The target was acyl carrier protein.

Target sequence: MSSIFDKVKAIVVEQLGVDEEEVTMETSFEDLNADSLDIVELVMALEEEFDIEIPDEDAEKIKTIGSAVEYIKENQ

Starting antibody Fv, numbered sequentially along each chain: VH: QVQLVQSGAEVKKPGASVKVSCKASGYTFTSKKIHWVRQAPGQGLEWMGYIYPLRGRIKYNEKFKGKATMTSDTSASTAYMELSSLRSDDTAVYYCARYNLKDFGLDYWGQGTTVTVSS VL: DIVMTQSPSTLSASVGDRVTITCKASQSVGSFVAWYQQKPGKAPKLLISDASNLQSGVPSRFSGSGSGTEFTLTISSLQPDDFATYFCQQSKYTTRTFGQGTKLEIK

Computed backbone of the complex, before any changes:
Amino acid sequence: MSSIFDKVKAIVVEQLGVDEEEVTMETSFEDLNADSLDIVELVMALEEEFDIEIPDEDAEKIKTIGSAVEYIKENQ
Amino acid sequence: QVQLVQSGAEVKKPGASVKVSCKASGYTFTSKKIHWVRQAPGQGLEWMGYIYPLRGRIKYNEKFKGKATMTSDTSASTAYMELSSLRSDDTAVYYCARYNLKDFGLDYWGQGTTVTVSS
Amino acid sequence: DIVMTQSPSTLSASVGDRVTITCKASQSVGSFVAWYQQKPGKAPKLLISDASNLQSGVPSRFSGSGSGTEFTLTISSLQPDDFATYFCQQSKYTTRTFGQGTKLEIK
């Protein structure tokens, strides 16, 4: 019964090594100090977990945890 | 086939240190985290931390900060854990295990390395 | 740290029995629970992830359920190969914690 947000948060915490408290719907990947390699790896992990495709142009628009969650909801 | 092969058993005196190795094969070593788990004799499993070889990123269970040091050698597809200032209650089997993000779980385990600390 | 409490600690059963092992978390862990099987002298083996997802190659007599704070592992018809120790683990929080284990013995 874990929400899309809960699963996205778990992936972000694992991939970036940040604290659980730092990750909210409003948190940006910039706030978490994610570099370009981190973003590529996060996108790949999200694609695998949710069985979706995230083209590069869409990935460039995903700036916050919340926008990642909404993208997943709209593309499942 | 994914395989994690650990170094052999060690017998140490109190105060010494030990370095356990975990050689990975059958997948891209840098793509997945390696976790370390210990099991004292007749006891359950205790999570020690992980290393993410691609980034060199490490998280320790707070209990083992200062006791354990995790490193990796990407060219050898090998993770290491060093235990310092050994005490008799560090006697345990130490496992490495691969973390699979899709499962949120440890899908492949090494065979374990027994470390015995006795005077 | 999240405390994972398993019950029972030891379970005696016969081949063909249905067995259930319970794991309780000290606070909600969502569905982020895995179950492992360990035989003497061997490494643990992942059986179930995300509370109910059966791992590839694990017999269908194994199943998992639960969410939040309470989880169960069920073996519908016990086989000789199933006598082992079973552990739950939460992975919602960075510091992973395991249950203390349940030893399943032949009656």

All structures and outcomes below are model predictions, untested by experiment.

## Step 1: Light Arg96→Tyr

Light Arg96, which formed a salt bridge with target Glu14, was changed to tyrosine. By the model's reckoning, the variant was a far weaker binder than the starting design, which remained the incumbent. No reliable bound structure emerged, but a neutral ring was probably a poor partner for the carboxylate.

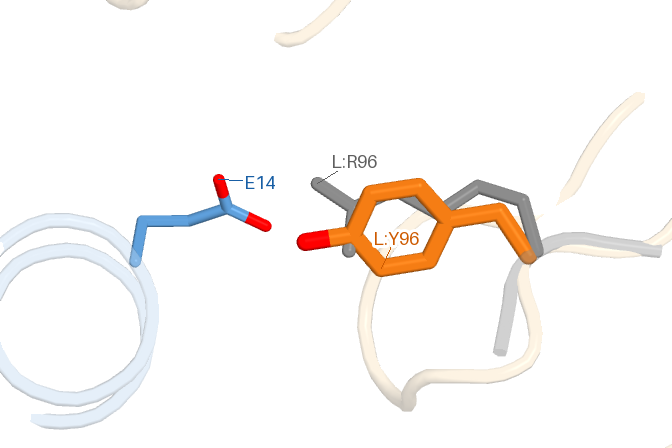
Light Arg96→Tyr overlaid on the earlier pose near target Glu14, with the old side chain gray, the new one orange and target residues blue. Here and below, any dashes link polar atoms that lie close in one sampled model; some don't hold up in repeat predictions, and the text doesn't count them.

## Step 2: Heavy Lys33→Thr

Threonine replaced heavy Lys33, which had hydrogen-bonded to target Gln15 and held Glu14 through packing, a salt bridge and a backbone hydrogen bond. The substitution gave a greatly improved predicted affinity, and the variant became the incumbent.

Thr33 hydrogen-bonded to Glu14 and rested against it. Elsewhere, heavy Tyr52 gained packing with target Gln15 and heavy Lys102 a salt bridge with target Asp51, while light Tyr93 eased away from target Glu20. The shorter polar side chain may have let neighboring loops settle more favorably.

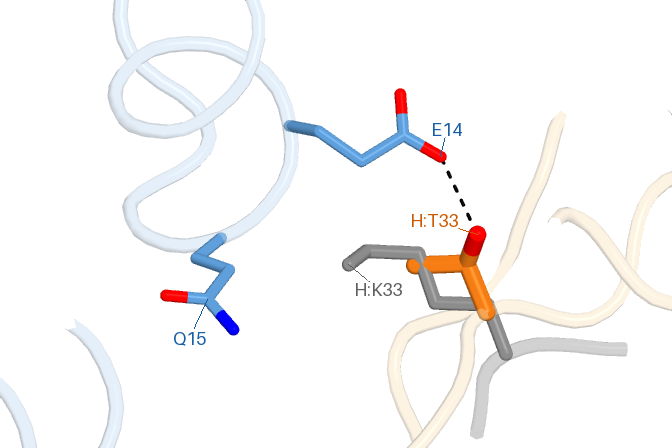
Heavy Lys33→Thr beside target Glu14 and Gln15.

## Step 3: Heavy Tyr52→His and light Lys92→Leu

Before this double substitution, heavy Tyr52 lay against target Gln15 and light Lys92 grazed target Asp6. Here the pair sharply lowered predicted binding and was discarded.

His52 added a hydrogen bond to Gln15, while Leu92 found no lasting partner. Heavy Arg55, Arg57 and Lys102 lost contacts with target Leu37, Gln15 and Asp51, respectively. Those losses may have outweighed the new bond, though neither substitution could be blamed alone.

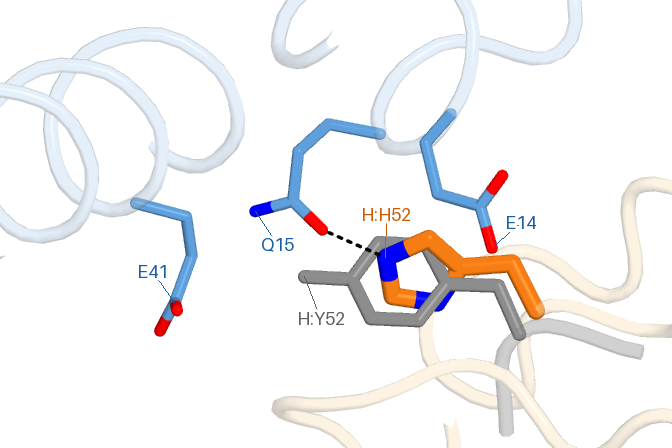
Heavy Tyr52→His with target Glu14, Gln15 and Glu41.

## Step 4: Heavy Leu101→Lys

Heavy Leu101, nestled against target Ile11, Glu14 and Gln15, became lysine. The model judged this variant a much weaker binder than the incumbent, so leucine stayed. The complex could not be modelled with confidence. Although the target is acidic, this patch is partly hydrophobic, and burying a charge there was probably costly.

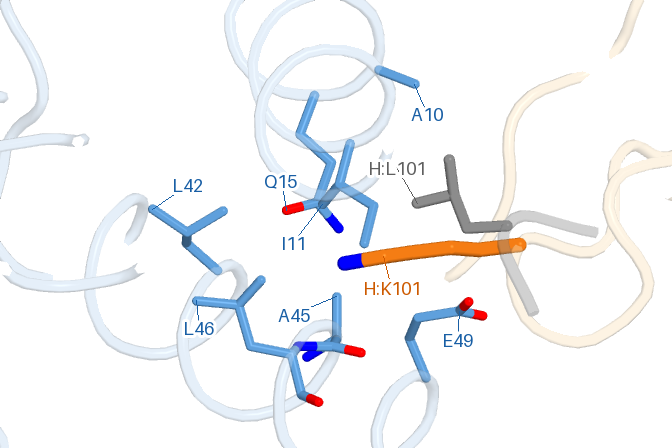
Heavy Leu101→Lys overlaid on the earlier pose, among target residues including Ile11, Gln15, Leu42 and Ala45.

## Step 5: Heavy Phe104→Ile

Heavy Phe104 covered target Lys7, Ala10, Ile11 and Glu49. Introduced in its place, isoleucine severely compromised predicted affinity and was rejected. The variant's placement was uncertain, but a smaller, branched side chain plausibly could not span the same surface as the ring.

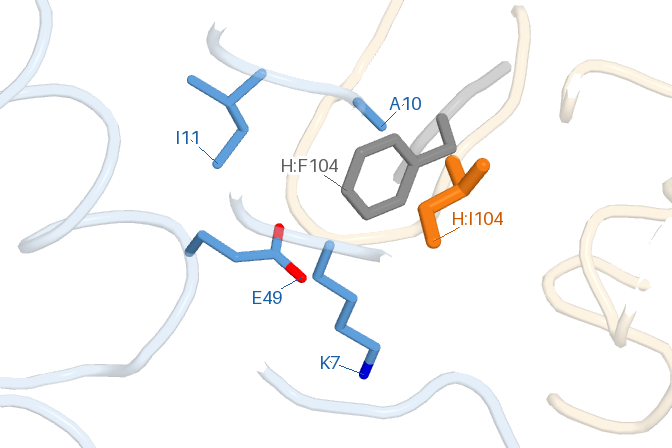
Heavy Phe104→Ile with target Lys7, Ala10, Ile11 and Glu49.

## Step 6: Heavy Leu101→Phe

Phenylalanine was tried in place of heavy Leu101, which contacted target Ile11, Glu14 and Gln15. Here the substitution kept computed binding about steady, and the incumbent stood. The ring met the same residues, and light Lys92 gained a salt bridge with target Asp6. The site apparently accepted extra hydrophobic bulk without rewarding it.

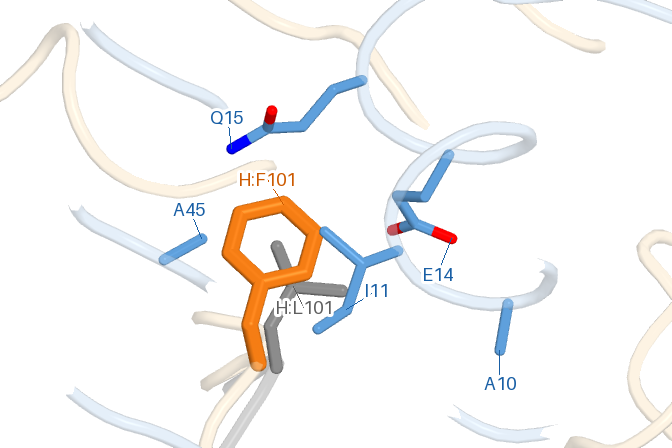
Heavy Leu101→Phe with target residues including Ile11, Glu14 and Gln15.

## Step 7: Heavy Lys102→Gly

Glycine replaced heavy Lys102, which had leaned on target Glu48, hydrogen-bonded to its backbone and paired with Asp51. In the model's estimate, the variant bound more weakly than the incumbent, and it was dropped. Gly102 only brushed target Glu49. Losing the lysine's reach and charge at this acidic patch probably hurt, and glycine may also have loosened the loop.

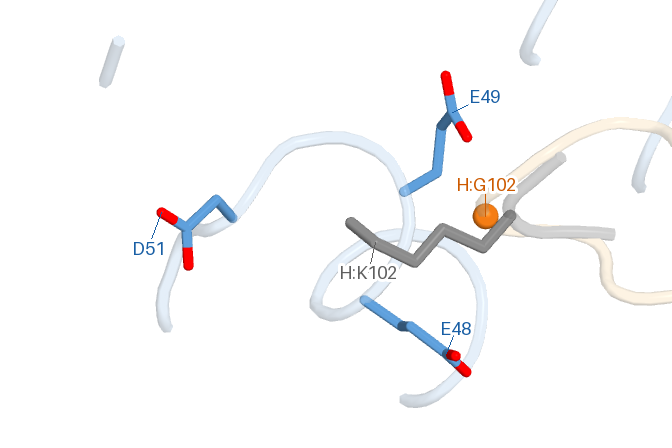
Heavy Lys102→Gly near target Glu48, Glu49 and Asp51.

## Step 8: Light Phe32→Glu

Light Phe32 lay across target Ser2, Asp6, Lys7 and Ala10. Introducing glutamate left predicted affinity greatly reduced, so phenylalanine was retained. The model found no dependable binding arrangement. The substitution likely removed a broad packing surface while bringing a repulsive charge near Asp6.

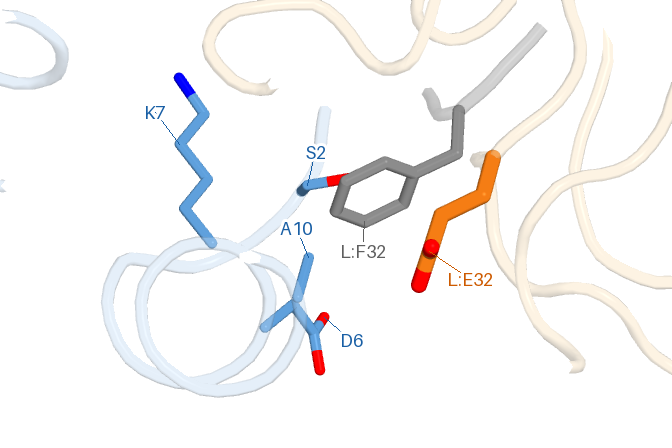
Light Phe32→Glu with target Ser2, Asp6, Lys7 and Ala10.

## Step 9: Heavy Tyr52→Thr and light Ser31→Met

Heavy Tyr52 rested on target Gln15, while light Ser31 touched target Met1 and hydrogen-bonded with Ser2. Here replacing both lowered modelled binding steeply, and the incumbent held.

Both new residues made only glancing contact, and heavy Arg55 and Arg57 again lost contacts with target Leu37 and Gln15. Threonine may have been too short, and methionine lacked serine's hydroxyl, but their effects were not separated.

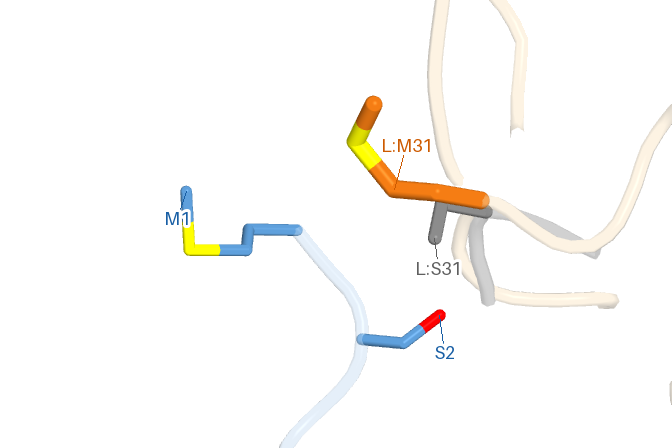
Light Ser31→Met beside target Met1 and Ser2.

## Step 10: Heavy Leu101→Val and light Tyr93→Lys

This step altered heavy Leu101, seated against target Ile11, Glu14 and Gln15, and light Tyr93, which skimmed target Glu20. By the model's reckoning, the variant was a stronger binder, and both substitutions joined heavy Thr33 in the new incumbent.

Val101 packed against target Ile11 and Ala45, while Lys93 still only skimmed Glu20. Valine may have fitted the hydrophobic patch more neatly, or lysine may have added longer-range attraction to the acidic target. Neither was tested alone.

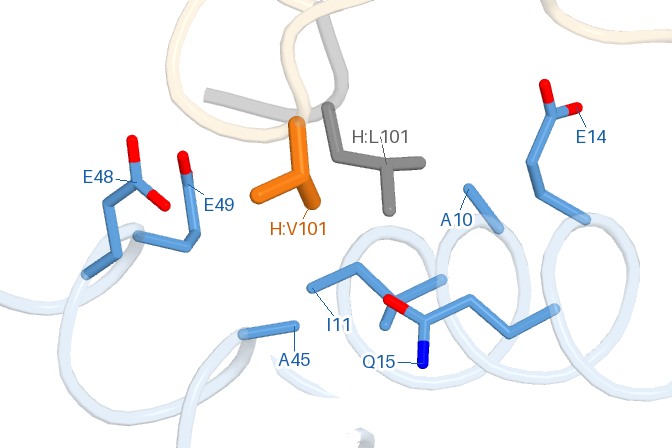
Heavy Leu101→Val with target residues including Ile11, Glu14, Gln15 and Ala45.

## Step 11: Light Lys92→Leu

In the new incumbent, light Lys92 formed a salt bridge with target Asp6. Introduced alone, leucine gave a much poorer predicted affinity and was not kept. It made only marginal contact with target Glu20, suggesting that the lost charge mattered. The same substitution may have contributed in step 3, although that background differed.

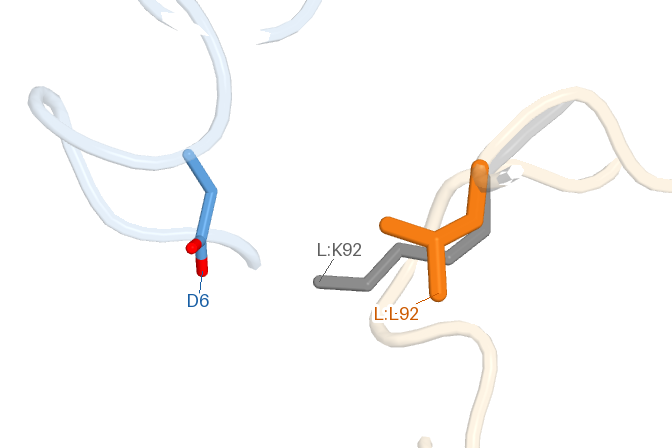
Light Lys92→Leu near target Asp6.

## Step 12: Light Gly30→Tyr

Light Gly30, scarcely in contact with target Ser2, became tyrosine. Here predicted binding fell sharply, leaving the incumbent in place. Tyr30 packed against target Ser2 and Asp6, while heavy Val101 lost touch with target Ala45. These contacts hardly explained so large a drop; perhaps the loop needed glycine's small size or backbone freedom.

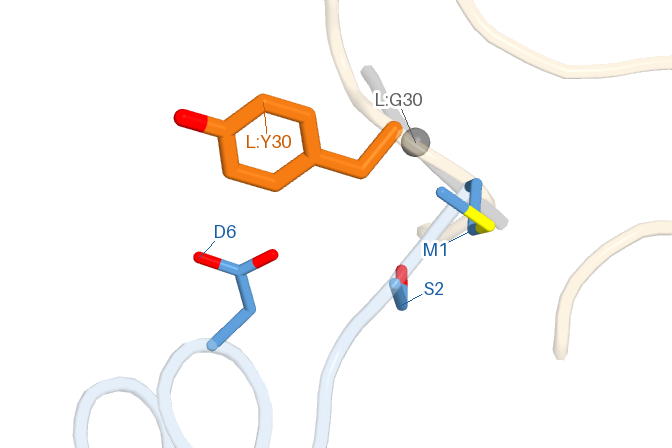
Light Gly30→Tyr with target Met1, Ser2 and Asp6.

## Step 13: Heavy Pro53→Ile and heavy Lys102→Arg

Heavy Pro53 had no stable target contact, whereas heavy Lys102 lay along target Glu48 and bridged to Asp51. The model rated the double variant a weaker binder, and it was set aside. Ile53 also lacked a steady partner, and Arg102 kept the Glu48 packing without the salt bridge. Either that loss or a change in loop shape without proline could have been responsible.

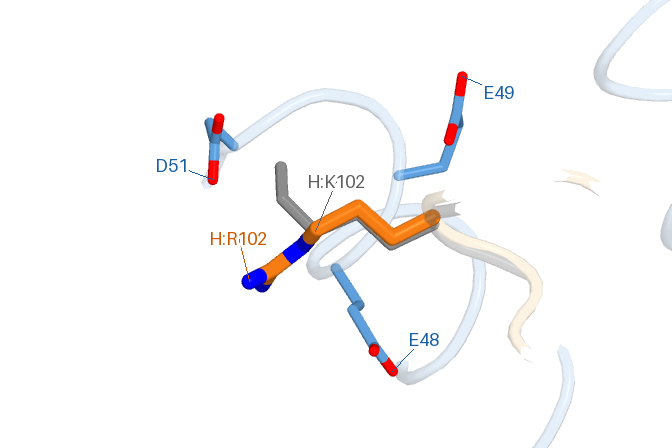
Heavy Lys102→Arg in the double variant, near target Glu48, Glu49 and Asp51.

## Step 14: Heavy Lys32→His and heavy Tyr52→His

Heavy Lys32 formed a salt bridge with target Glu48, and heavy Tyr52 sat against target Gln15. Introduced together, the histidines compromised expected affinity and were rejected.

His32 disengaged from the target. His52 hydrogen-bonded to Gln15, but heavy Arg57 lost its bond to that residue's backbone. Histidine, being mostly neutral, probably could not replace the lysine's charge, though either substitution may have contributed.

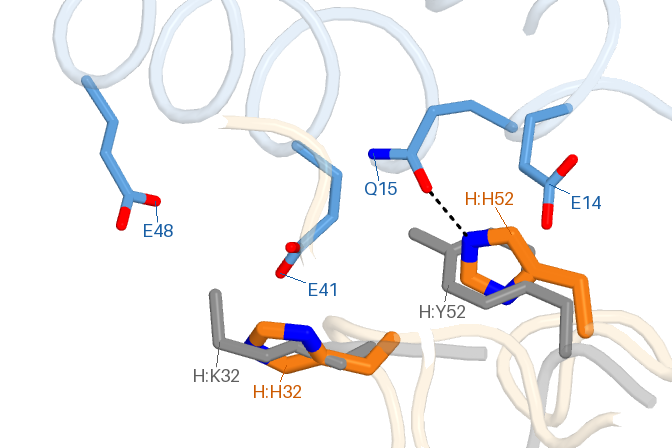
Heavy Lys32→His and Tyr52→His with target Glu14, Gln15, Glu41 and Glu48.

## Step 15: Heavy Lys102→Arg

Heavy Lys102, the partner of target Glu48 and Asp51, was changed to arginine by itself. Here predicted binding held roughly steady, and the incumbent kept its lysine. Arg102 bridged to Asp51 and hydrogen-bonded to the Glu48 backbone, so either long, positive side chain seemed adequate. This implicated heavy Pro53→Ile, alone or in combination, in the decline at step 13.

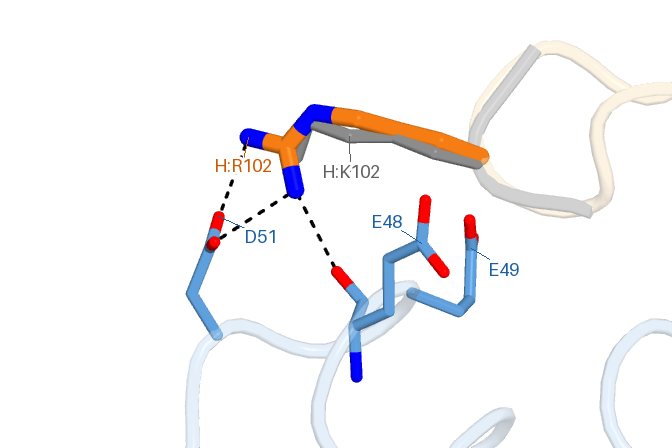
Heavy Lys102→Arg alone, near target Glu48, Glu49 and Asp51.

## The resulting design

The best design carried heavy Lys33→Thr, heavy Leu101→Val and light Tyr93→Lys. It was predicted to bind far better than the start, with a confidently modelled interface.

Final sequence: VH: QVQLVQSGAEVKKPGASVKVSCKASGYTFTSKTIHWVRQAPGQGLEWMGYIYPLRGRIKYNEKFKGKATMTSDTSASTAYMELSSLRSDDTAVYYCARYNVKDFGLDYWGQGTTVTVSS VL: DIVMTQSPSTLSASVGDRVTITCKASQSVGSFVAWYQQKPGKAPKLLISDASNLQSGVPSRFSGSGSGTEFTLTISSLQPDDFATYFCQQSKKTTRTFGQGTKLEIK

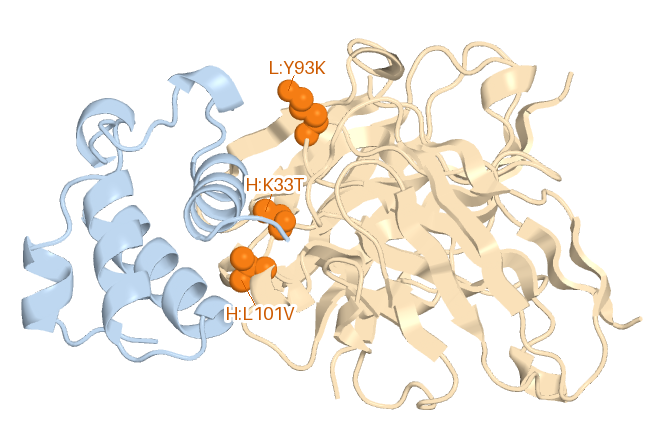
The final complex, with the target pale blue, the binder pale orange and the side chains that differ from the start as orange spheres.

The predictions favored a hydrophobic center over target Ala10, Ile11 and Ala45, with aromatic rings at heavy 104 and light 32 and a nonpolar residue at heavy 101. Target Glu14 was best served by a small hydrogen-bonding threonine at heavy 33 alongside the charge of light Arg96.

Around that center, they favored positive side chains facing target acids: light Lys92 at Asp6, and lysine or arginine at heavy 102 near Asp51. The best design also paired heavy Lys32 with target Glu48, and heavy Arg55 and Arg57 with target Asp38. Support for keeping heavy Lys32, Tyr52 and Pro53 and light Ser31 came only from paired substitutions.

The predictions argued against putting charge in the hydrophobic center, removing its aromatic rings, neutralizing the surrounding positive residues or adding bulk at light Gly30.